The target is a helix-turn-helix protein from Nitrobacteraceae.

Target sequence: MKSMMTKDDVRAARTALGKMWKPGGAPLTAQELVRALGLSEDHGTDHVYNMEKGKSAVSGTIEMLLRIYLAGGVPPDDVVIFKDAPKRAR

Starting binder sequence: SEEEIRELLEKLEELLRQIEEIGVVDDYGKGLMNAVRELIRVVAEGRRDGMSIEEFIEQLKFVVEELKRLLEEAKEAAAAQ

Predicted structure:
């Protein structure tokens, strides 16, 4: 059985994805990660923080999404991660 | 194989439908279901950079097992009502 993502891996993923996706290279906020993962905006930031604190396990689904994104994948076109991002052409 | 990936995605969609029909899911379960829906769309677009096809299939099987556990939990919660 493969080792699951740890709390440190989640925090590292926010940092790495920020560098990949944001023009300034800042780490993703918890809310931005929530949107990228499809989590509920009502309680999703608490879930992200709980994973980073070690209070909640990182699910295999979240791990797989993060691994795909870290390898250069992008979220589906209808996912809005950044509040002021330009509208898509088309 | 690509056929096995398609079969696994179909299984995930089936499991999601079954869980939705039960409708007794806590916040963790709702988050997992949403993440699975997003994963299905990402995979359907052909993105699996950085993984061998065998590793990718193994991970999808793990996700299927996660949803099966969620389905059983939903059934137990509904039975407790």
């Amino acid at each position: 059985m493969k080792s699951m993502m740890t709390k440190d891996d989640v925090r590292a993923a926010r940092t790495a994805l920020g560098k990949m996706w944001k023009p300034g290279g800042a780490p993703l906020t918890a809310q931005e990660l929530v949107r990228a993962l499809g989590l509920s905006e009502d309680h999703g930031t608490d879930h992200v923080y709980n994973m980073e604190k070690g209070k909640s396990a990182v699910s295999g689904t979240i791990e797989m999404l993060l691994r795909i994104y870290l390898a250069g994948g992008v979220p589906p076109d209808d996912v809005v991660i950044f509040k002021d991002a330009p509208k898509r052409a088309r | 194989s690509e056929e096995e990936i398609r079969e696994l995605l179909e299984k995930l969609e089936e499991l999601l439908r079954q869980i939705e029909e039960i409708g007794v899911v806590d916040d963790y379960g709702k988050g997992l279901m949403n993440a699975v829906r997003e994963l299905i769309r990402v995979v359907a677009e052909g993105r699996r950079d950085g993984m061998s096809i065998e590793e990718f299939i193994e991970q999808l099987k793990f996700v299927v097992e996660e949803l099966k556990r969620l389905l059983e939990e939903a059934k137990e919660a509904a039975a407790a009502q």

Every binding outcome here is computed from predicted structures, and nothing is measured.

## Round 1

The binder takes two mutations, Leu39→Ile in helix 2 and Leu60→Phe in helix 3. Both leucines touch target Met64, and Leu39 also meets target Thr61 and Leu65. Predicted binding is weaker, so the starting sequence remains the working design. The variant has no reliable placement, perhaps because a β-branched side chain or a larger ring fits poorly against this target helix.

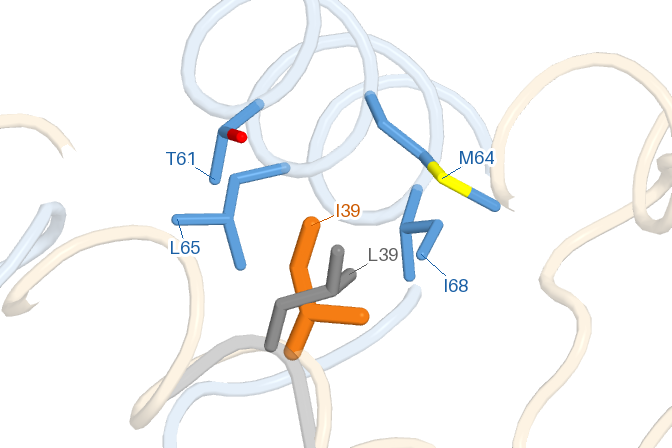
Leu39→Ile overlaid on the earlier pose, with the old side chain gray, the new one orange and target Thr61, Met64, Leu65 and Ile68 blue. In every panel, a dashed line is a polar contact in that particular model; the text goes by what most predictions agree on, which may be fewer bonds.

## Round 2

Gly31→Asp changes a helix 2 residue that only grazes target Leu39, while Asp49→Gly changes a loop residue resting on target Ala71. The pair is expected to enhance affinity greatly, and both mutations enter the working design.

Binder Asp31 lies against target Leu39 and His47, hydrogen-bonding to that histidine and to the target's Ser40 backbone. Binder Gly49 makes only glancing contact. A short carboxylate suits these polar groups and plausibly explains the gain, though this round cannot separate the mutations.

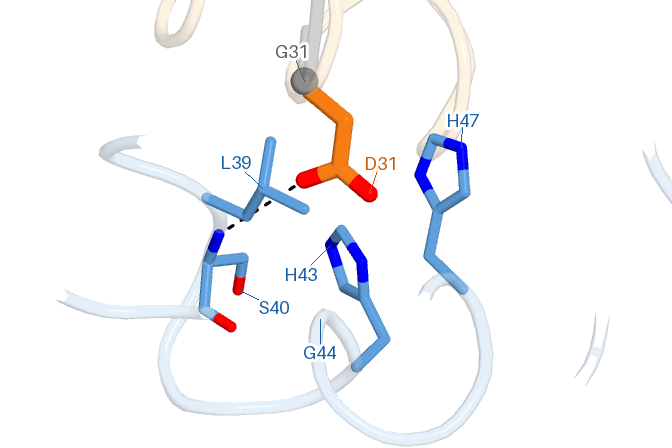
Gly31→Asp beside target Leu39, Ser40 and His47.

## Round 3

Glu38→Gln neutralizes a helix 2 side chain that touches target Leu37 and Leu65 and sits near the like charge of target Asp78. Predicted binding is about the same, and the glutamate stays. The glutamine hydrogen-bonds to the backbone of target Arg35 and Ala36, but binder Arg47 loses its bond to the target's Val74 backbone, so gains and losses may cancel.

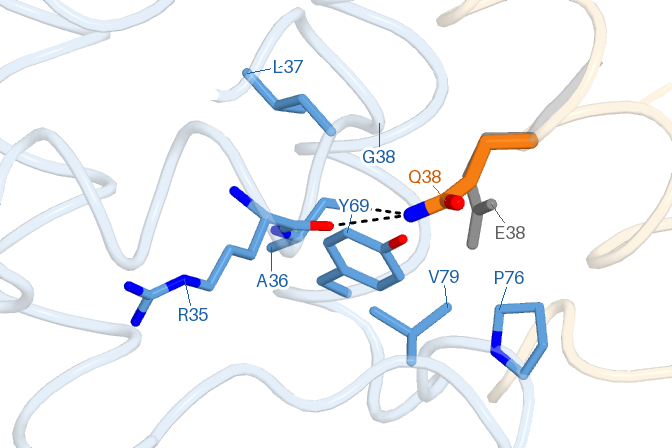
Glu38→Gln among target Arg35, Ala36, Leu37 and Pro76.

## Round 4

Glu38→Asp shortens that same acid, and Val63→Pro replaces a helix 3 contact with target Thr61. The combination is computed to be unfavorable. Both new residues keep their predecessors' packing partners, so the contacts offer little explanation. Proline, which lacks a backbone amide hydrogen, may strain the helix.

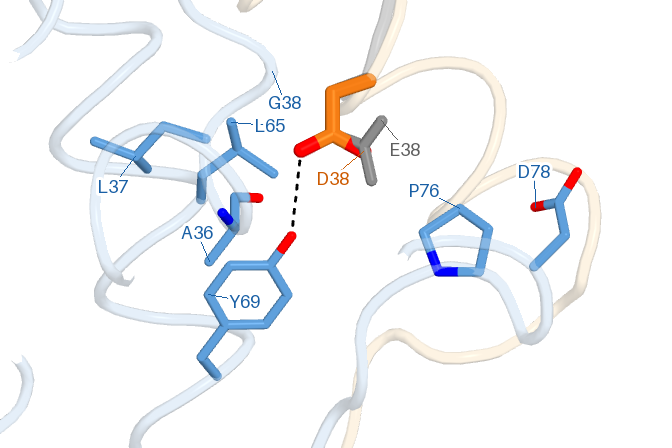
Glu38→Asp near target Leu37, Leu65 and Asp78.

## Round 5

Tyr28→Gln and Asp31→Gln alter two helix 2 neighbors of target His47, while Met51→Ile alters a loop contact with target Arg67. By the model, this variant is far less likely to bind. No dependable complex emerges. Disturbing the aspartate's hydrogen bonds is one possible cause, but any of the three mutations could contribute.

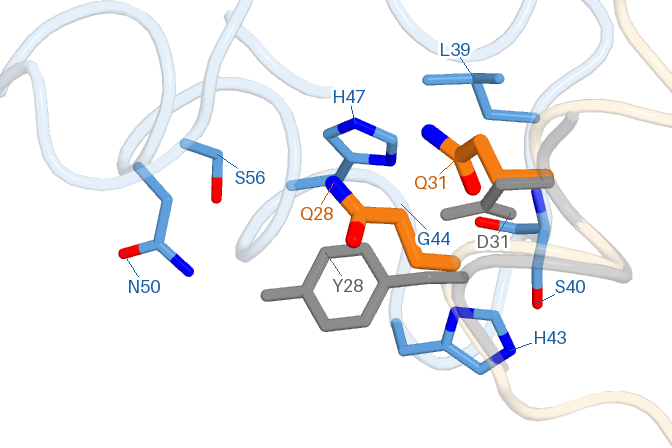
Asp31→Gln and Tyr28→Gln overlaid on the earlier pose, near target Leu39, Ser40 and His47.

## Round 6

Ala35→Asp and Arg41→Tyr both fall in helix 2. The alanine lightly brushes target Leu37, Leu39, Thr61, Ile62 and Leu65, and the arginine just reaches target Asp77 and Asp78. The pair is expected to reduce affinity sharply.

The new aspartate presses against target Leu39, Thr61 and Ile62, and the tyrosine meets target Arg88. Binder Tyr28 also loses target His47. Putting a charge into such a hydrophobic patch is probably costly.

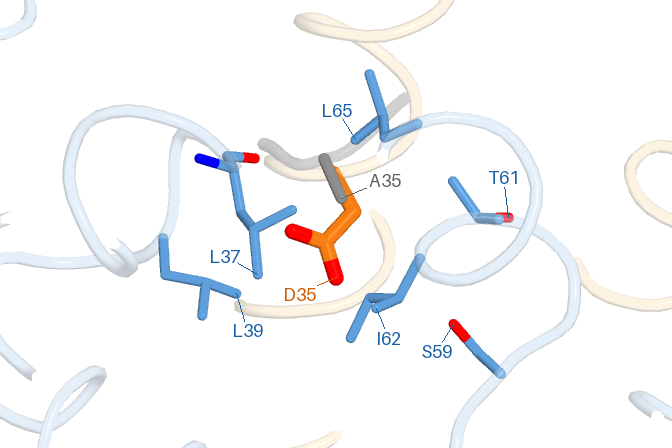
Ala35→Asp facing target Leu37, Leu39, Thr61 and Ile62.

## Round 7

Asp27→Ser changes a helix 2 residue lying against target His43. Predicted binding is essentially unchanged, and the aspartate is retained. Serine touches the same histidine, suggesting that this contact does not need a negative charge.

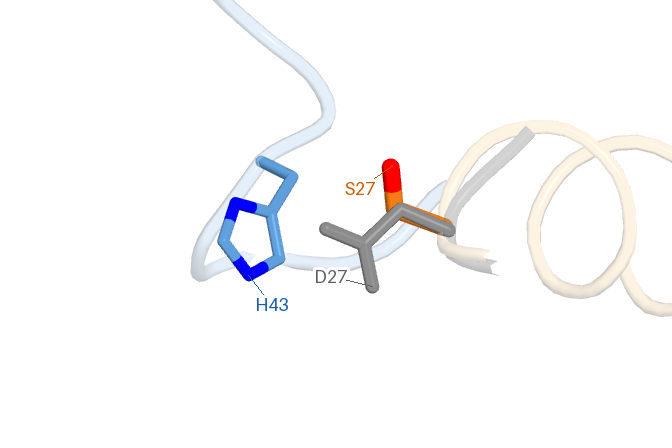
Asp27→Ser next to target His43.

## Round 8

Tyr28→Ser removes the ring beside target His47, and Val63→His enlarges the side chain against target Thr61. Together they are computed to be strongly unfavorable. The binder's position becomes uncertain, which could reflect lost aromatic packing, crowding by the new histidine, or both.

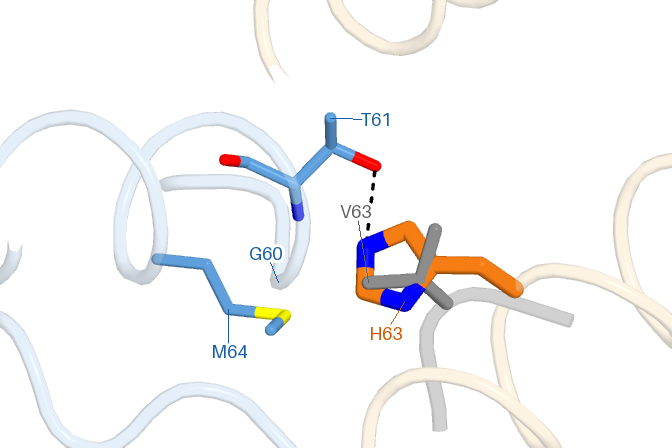
Val63→His with target Gly60, Thr61 and Met64.

## Round 9

Glu66→Met replaces a helix 3 acid that sits against target Ser59 and Gly60. It hydrogen-bonds to the backbone of target Gly60 and Thr61, and to that threonine's side chain. Predicted binding is much weaker, and no trustworthy pose results. The glutamate probably caps the start of a target helix, where exposed backbone amides favor an acceptor. Methionine offers similar length but no carboxylate.

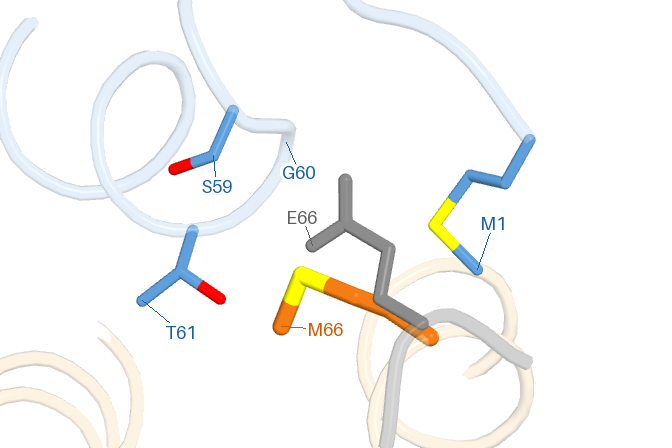
Glu66→Met beside target Ser59, Gly60 and Thr61.

## Round 10

Asp27→Asn, Gln59→Leu and Glu66→Ser change binder residues that contact target His43, Met64 and the Ser59–Thr61 stretch, respectively. A large reduction in affinity is expected. The variant cannot be placed with confidence. Serine is probably too short to replace the glutamate's hydrogen bonds, although the other mutations may add to the loss.

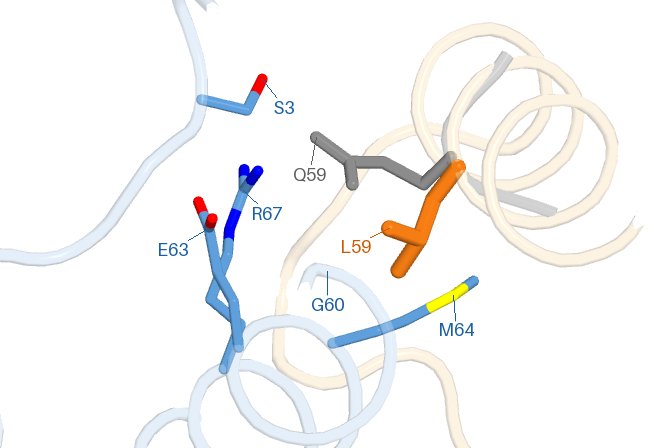
Gln59→Leu overlaid on the earlier pose, near target Glu63, Met64 and Arg67.

## Round 11

Asp27→His puts a ring beside target His43, and Met51→Thr shortens the loop side chain touching target Arg67. The model makes this design much less likely to bind. Without a reliable pose the cause stays open: threonine may lack methionine's nonpolar reach, or histidine may be too bulky where serine is tolerated.

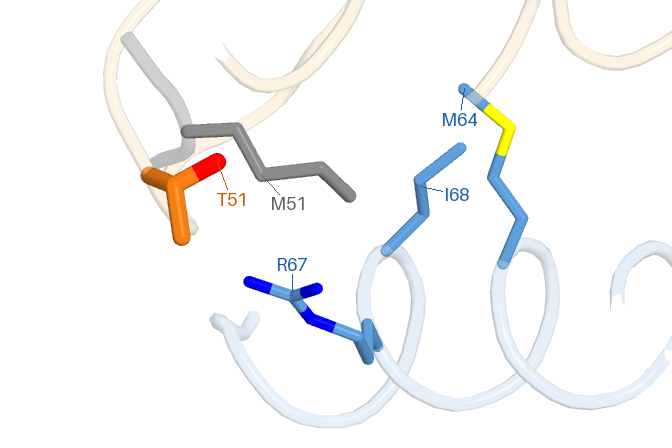
Met51→Thr overlaid on the earlier pose, near target Met64, Arg67 and Ile68.

## Round 12

Phe62→Met and Glu66→Arg both lie in helix 3, where the phenylalanine touches target Met1 and Gly60 and the glutamate bonds to target Gly60 and Thr61. The pair is computed to be unfavorable. Neither new side chain holds a consistent target contact. Arginine's side chain donates hydrogen bonds, so it likely mismatches a site that calls for an acceptor.

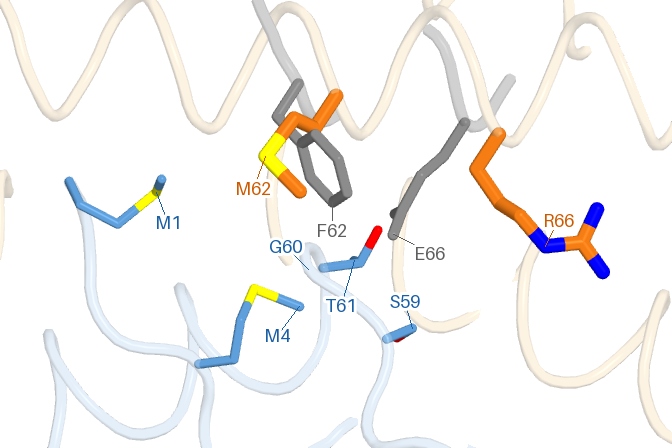
Glu66→Arg and Phe62→Met with target Met1, Ser59, Gly60 and Thr61.

## Round 13

Ala35→Asn puts a neutral amide where alanine skims the hydrophobic patch around target Leu37 and Ile62. Predicted binding is far weaker.

The asparagine bonds to the target's Leu37 backbone and touches target Thr61, but binder Asp31 loses target His47 and binder Glu66 loses target Ser59. Taken with round 6, this suggests that extra polar bulk here, charged or not, unsettles the neighboring contacts.

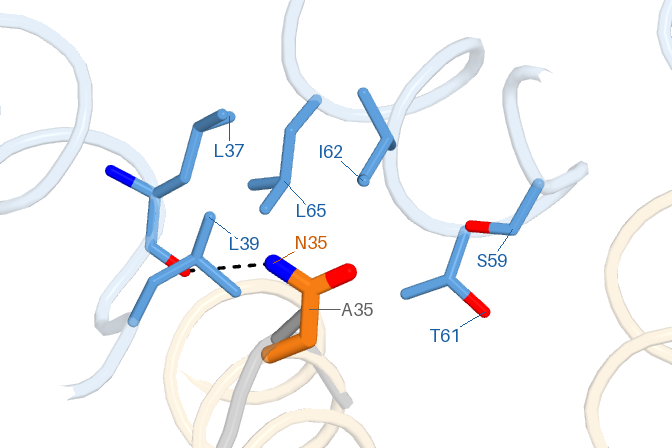
Ala35→Asn among target Leu37, Leu39, Thr61 and Ile62.

## Round 14

Asp31→Ala removes the binder carboxylate that bonds to target Ser40 and His47. This single mutation is expected to reduce affinity greatly. Alanine still touches the histidine but makes neither hydrogen bond, and new packing elsewhere does not compensate. This supports the aspartate as a major contributor in round 2.

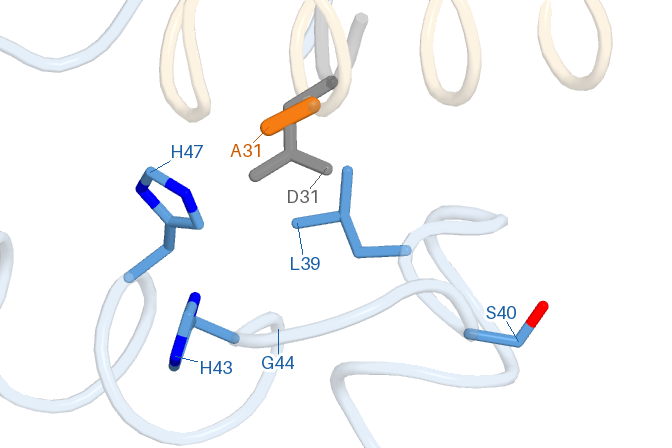
Asp31→Ala facing target Leu39, Ser40 and His47.

## Round 15

Asn34→Gly removes a helix 2 side chain in marginal contact with target Leu37 and Gly38. Predicted binding is stronger, and the mutation joins the working design. Glycine's own contacts remain faint, but binder Ala35 now rests against target Thr61. Less bulk may let the helix settle more closely.

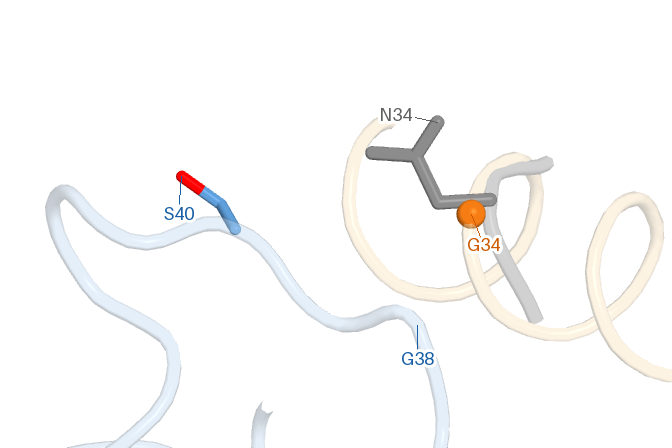
Asn34→Gly opposite target Gly38 and Ser40.

## Round 16

Phe62→Asn replaces the helix 3 ring that now touches target Met1, Lys2 and Gly60. The change is computed to be roughly neutral and is not adopted. Asparagine scarcely reaches target Met1, so the ring's packing at the target's N-terminus appears dispensable.

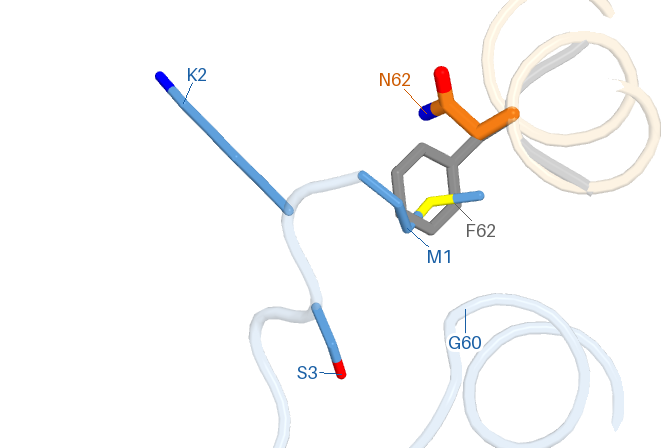
Phe62→Asn near target Met1, Lys2 and Gly60.

## Round 17

Arg41→Tyr comes alone this time, replacing a helix 2 residue that grazes target Pro76. Expected affinity hardly moves, and the arginine stays. Tyrosine meets target Arg88, while binder Glu38 gains salt bridges to target Arg88 and Arg90. These contacts with the target's tail seem to bring little net benefit. The result also points to Ala35→Asp as the likelier source of the loss in round 6.

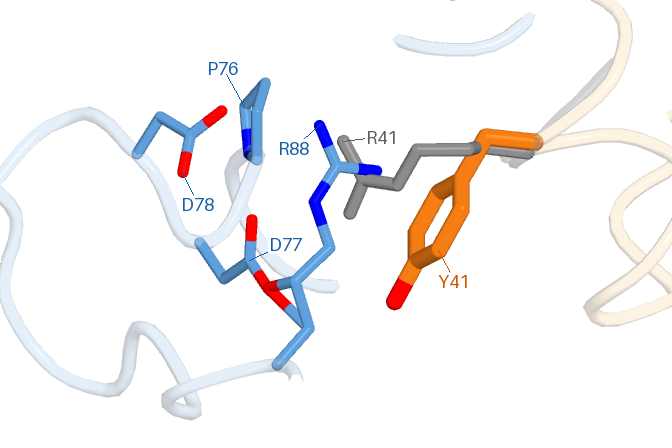
Arg41→Tyr with target Pro76, Asp77, Asp78 and Arg88.

## Round 18

Glu38→Met in helix 2 accompanies Phe56→Ile and Phe62→Asn in helix 3. The glutamate touches target Leu37, Leu65 and Pro76 and hydrogen-bonds to target Tyr69. Binder Phe56 meets target Met64, and binder Phe62 meets target Met1, Lys2 and Gly60. The set is computed to be favorable, and all three pass into the working design.

The methionine gives up the hydrogen bond but extends its packing to target Gly38 and Val79. The isoleucine keeps target Met64, and the asparagine bonds to the target's Met1 backbone. Since Phe62→Asn alone is neutral, a better nonpolar fit at binder position 38 or 56 is plausible, but neither mutation is tested separately.

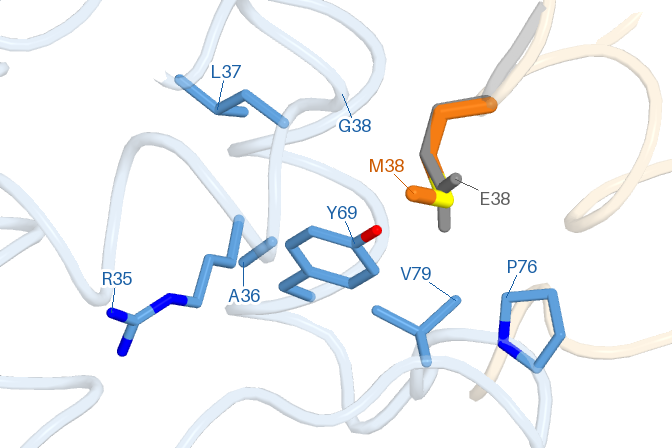
Glu38→Met among target Leu37, Gly38, Tyr69, Pro76 and Val79.

## Round 19

Glu66→Pro replaces the helix 3 carboxylate bonded to target Gly60 and Thr61. The variant is less likely to bind, by the model, and is set aside. Proline makes no lasting target contact, and binder Asn62 loses its bond to target Met1. As with the other replacements here, the missing carboxylate is the likely cause, possibly compounded by helix distortion.

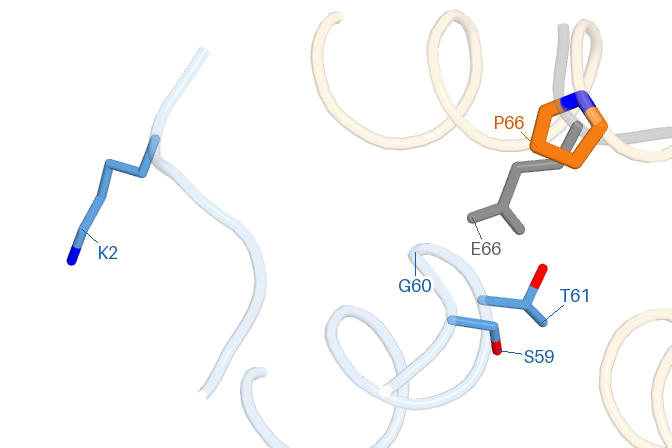
Glu66→Pro beside target Ser59, Gly60 and Thr61.

## The final design and what the predictions favor

The round 18 design ranks best overall, with far stronger predicted binding than the start. It carries Gly31→Asp, Asn34→Gly, Glu38→Met, Asp49→Gly, Phe56→Ile and Phe62→Asn.

Final binder sequence: SEEEIRELLEKLEELLRQIEEIGVVDDYGKDLMGAVRMLIRVVAEGRRGGMSIEEIIEQLKNVVEELKRLLEEAKEAAAAQ

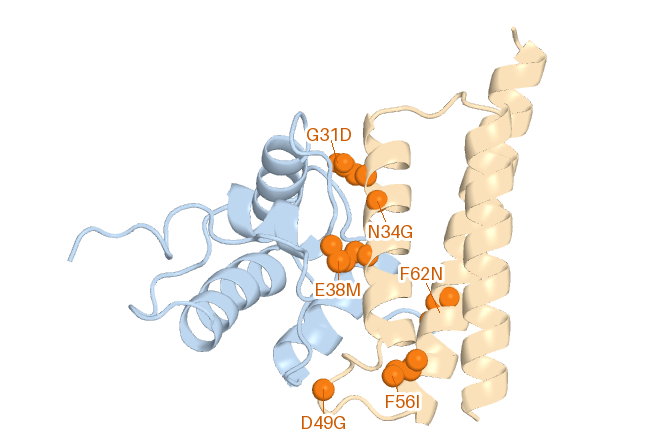
The final complex, with the target pale blue, the binder pale orange and side chains that differ from the start as orange spheres.

The predictions favor two carboxylate anchors on the binder: Asp31 for target Ser40 and His47, and Glu66 for target Gly60 and Thr61. Every variant that replaces either has weaker predicted binding. They also favor small residues where helix 2 passes target Leu37–Leu39, with glycine at binder position 34 and alanine at 35.

Nonpolar binder residues Met38, Leu39, Val42, Ile56, Leu60 and Val63 cover the surface around target Thr61, Met64, Leu65 and Ile68, while binder Tyr28 and Met51 meet target His47 and Arg67. These are reasonable to keep, although the support comes from contacts and combined mutations. Binder positions 27, 41 and 62 offer more freedom, tolerating serine, tyrosine and asparagine, respectively.

The predictions argue against losing either anchor, against larger polar residues at binder position 35 and, less directly, against proline in helix 3. They favor a close nonpolar fit that leaves both carboxylates within reach of their partners.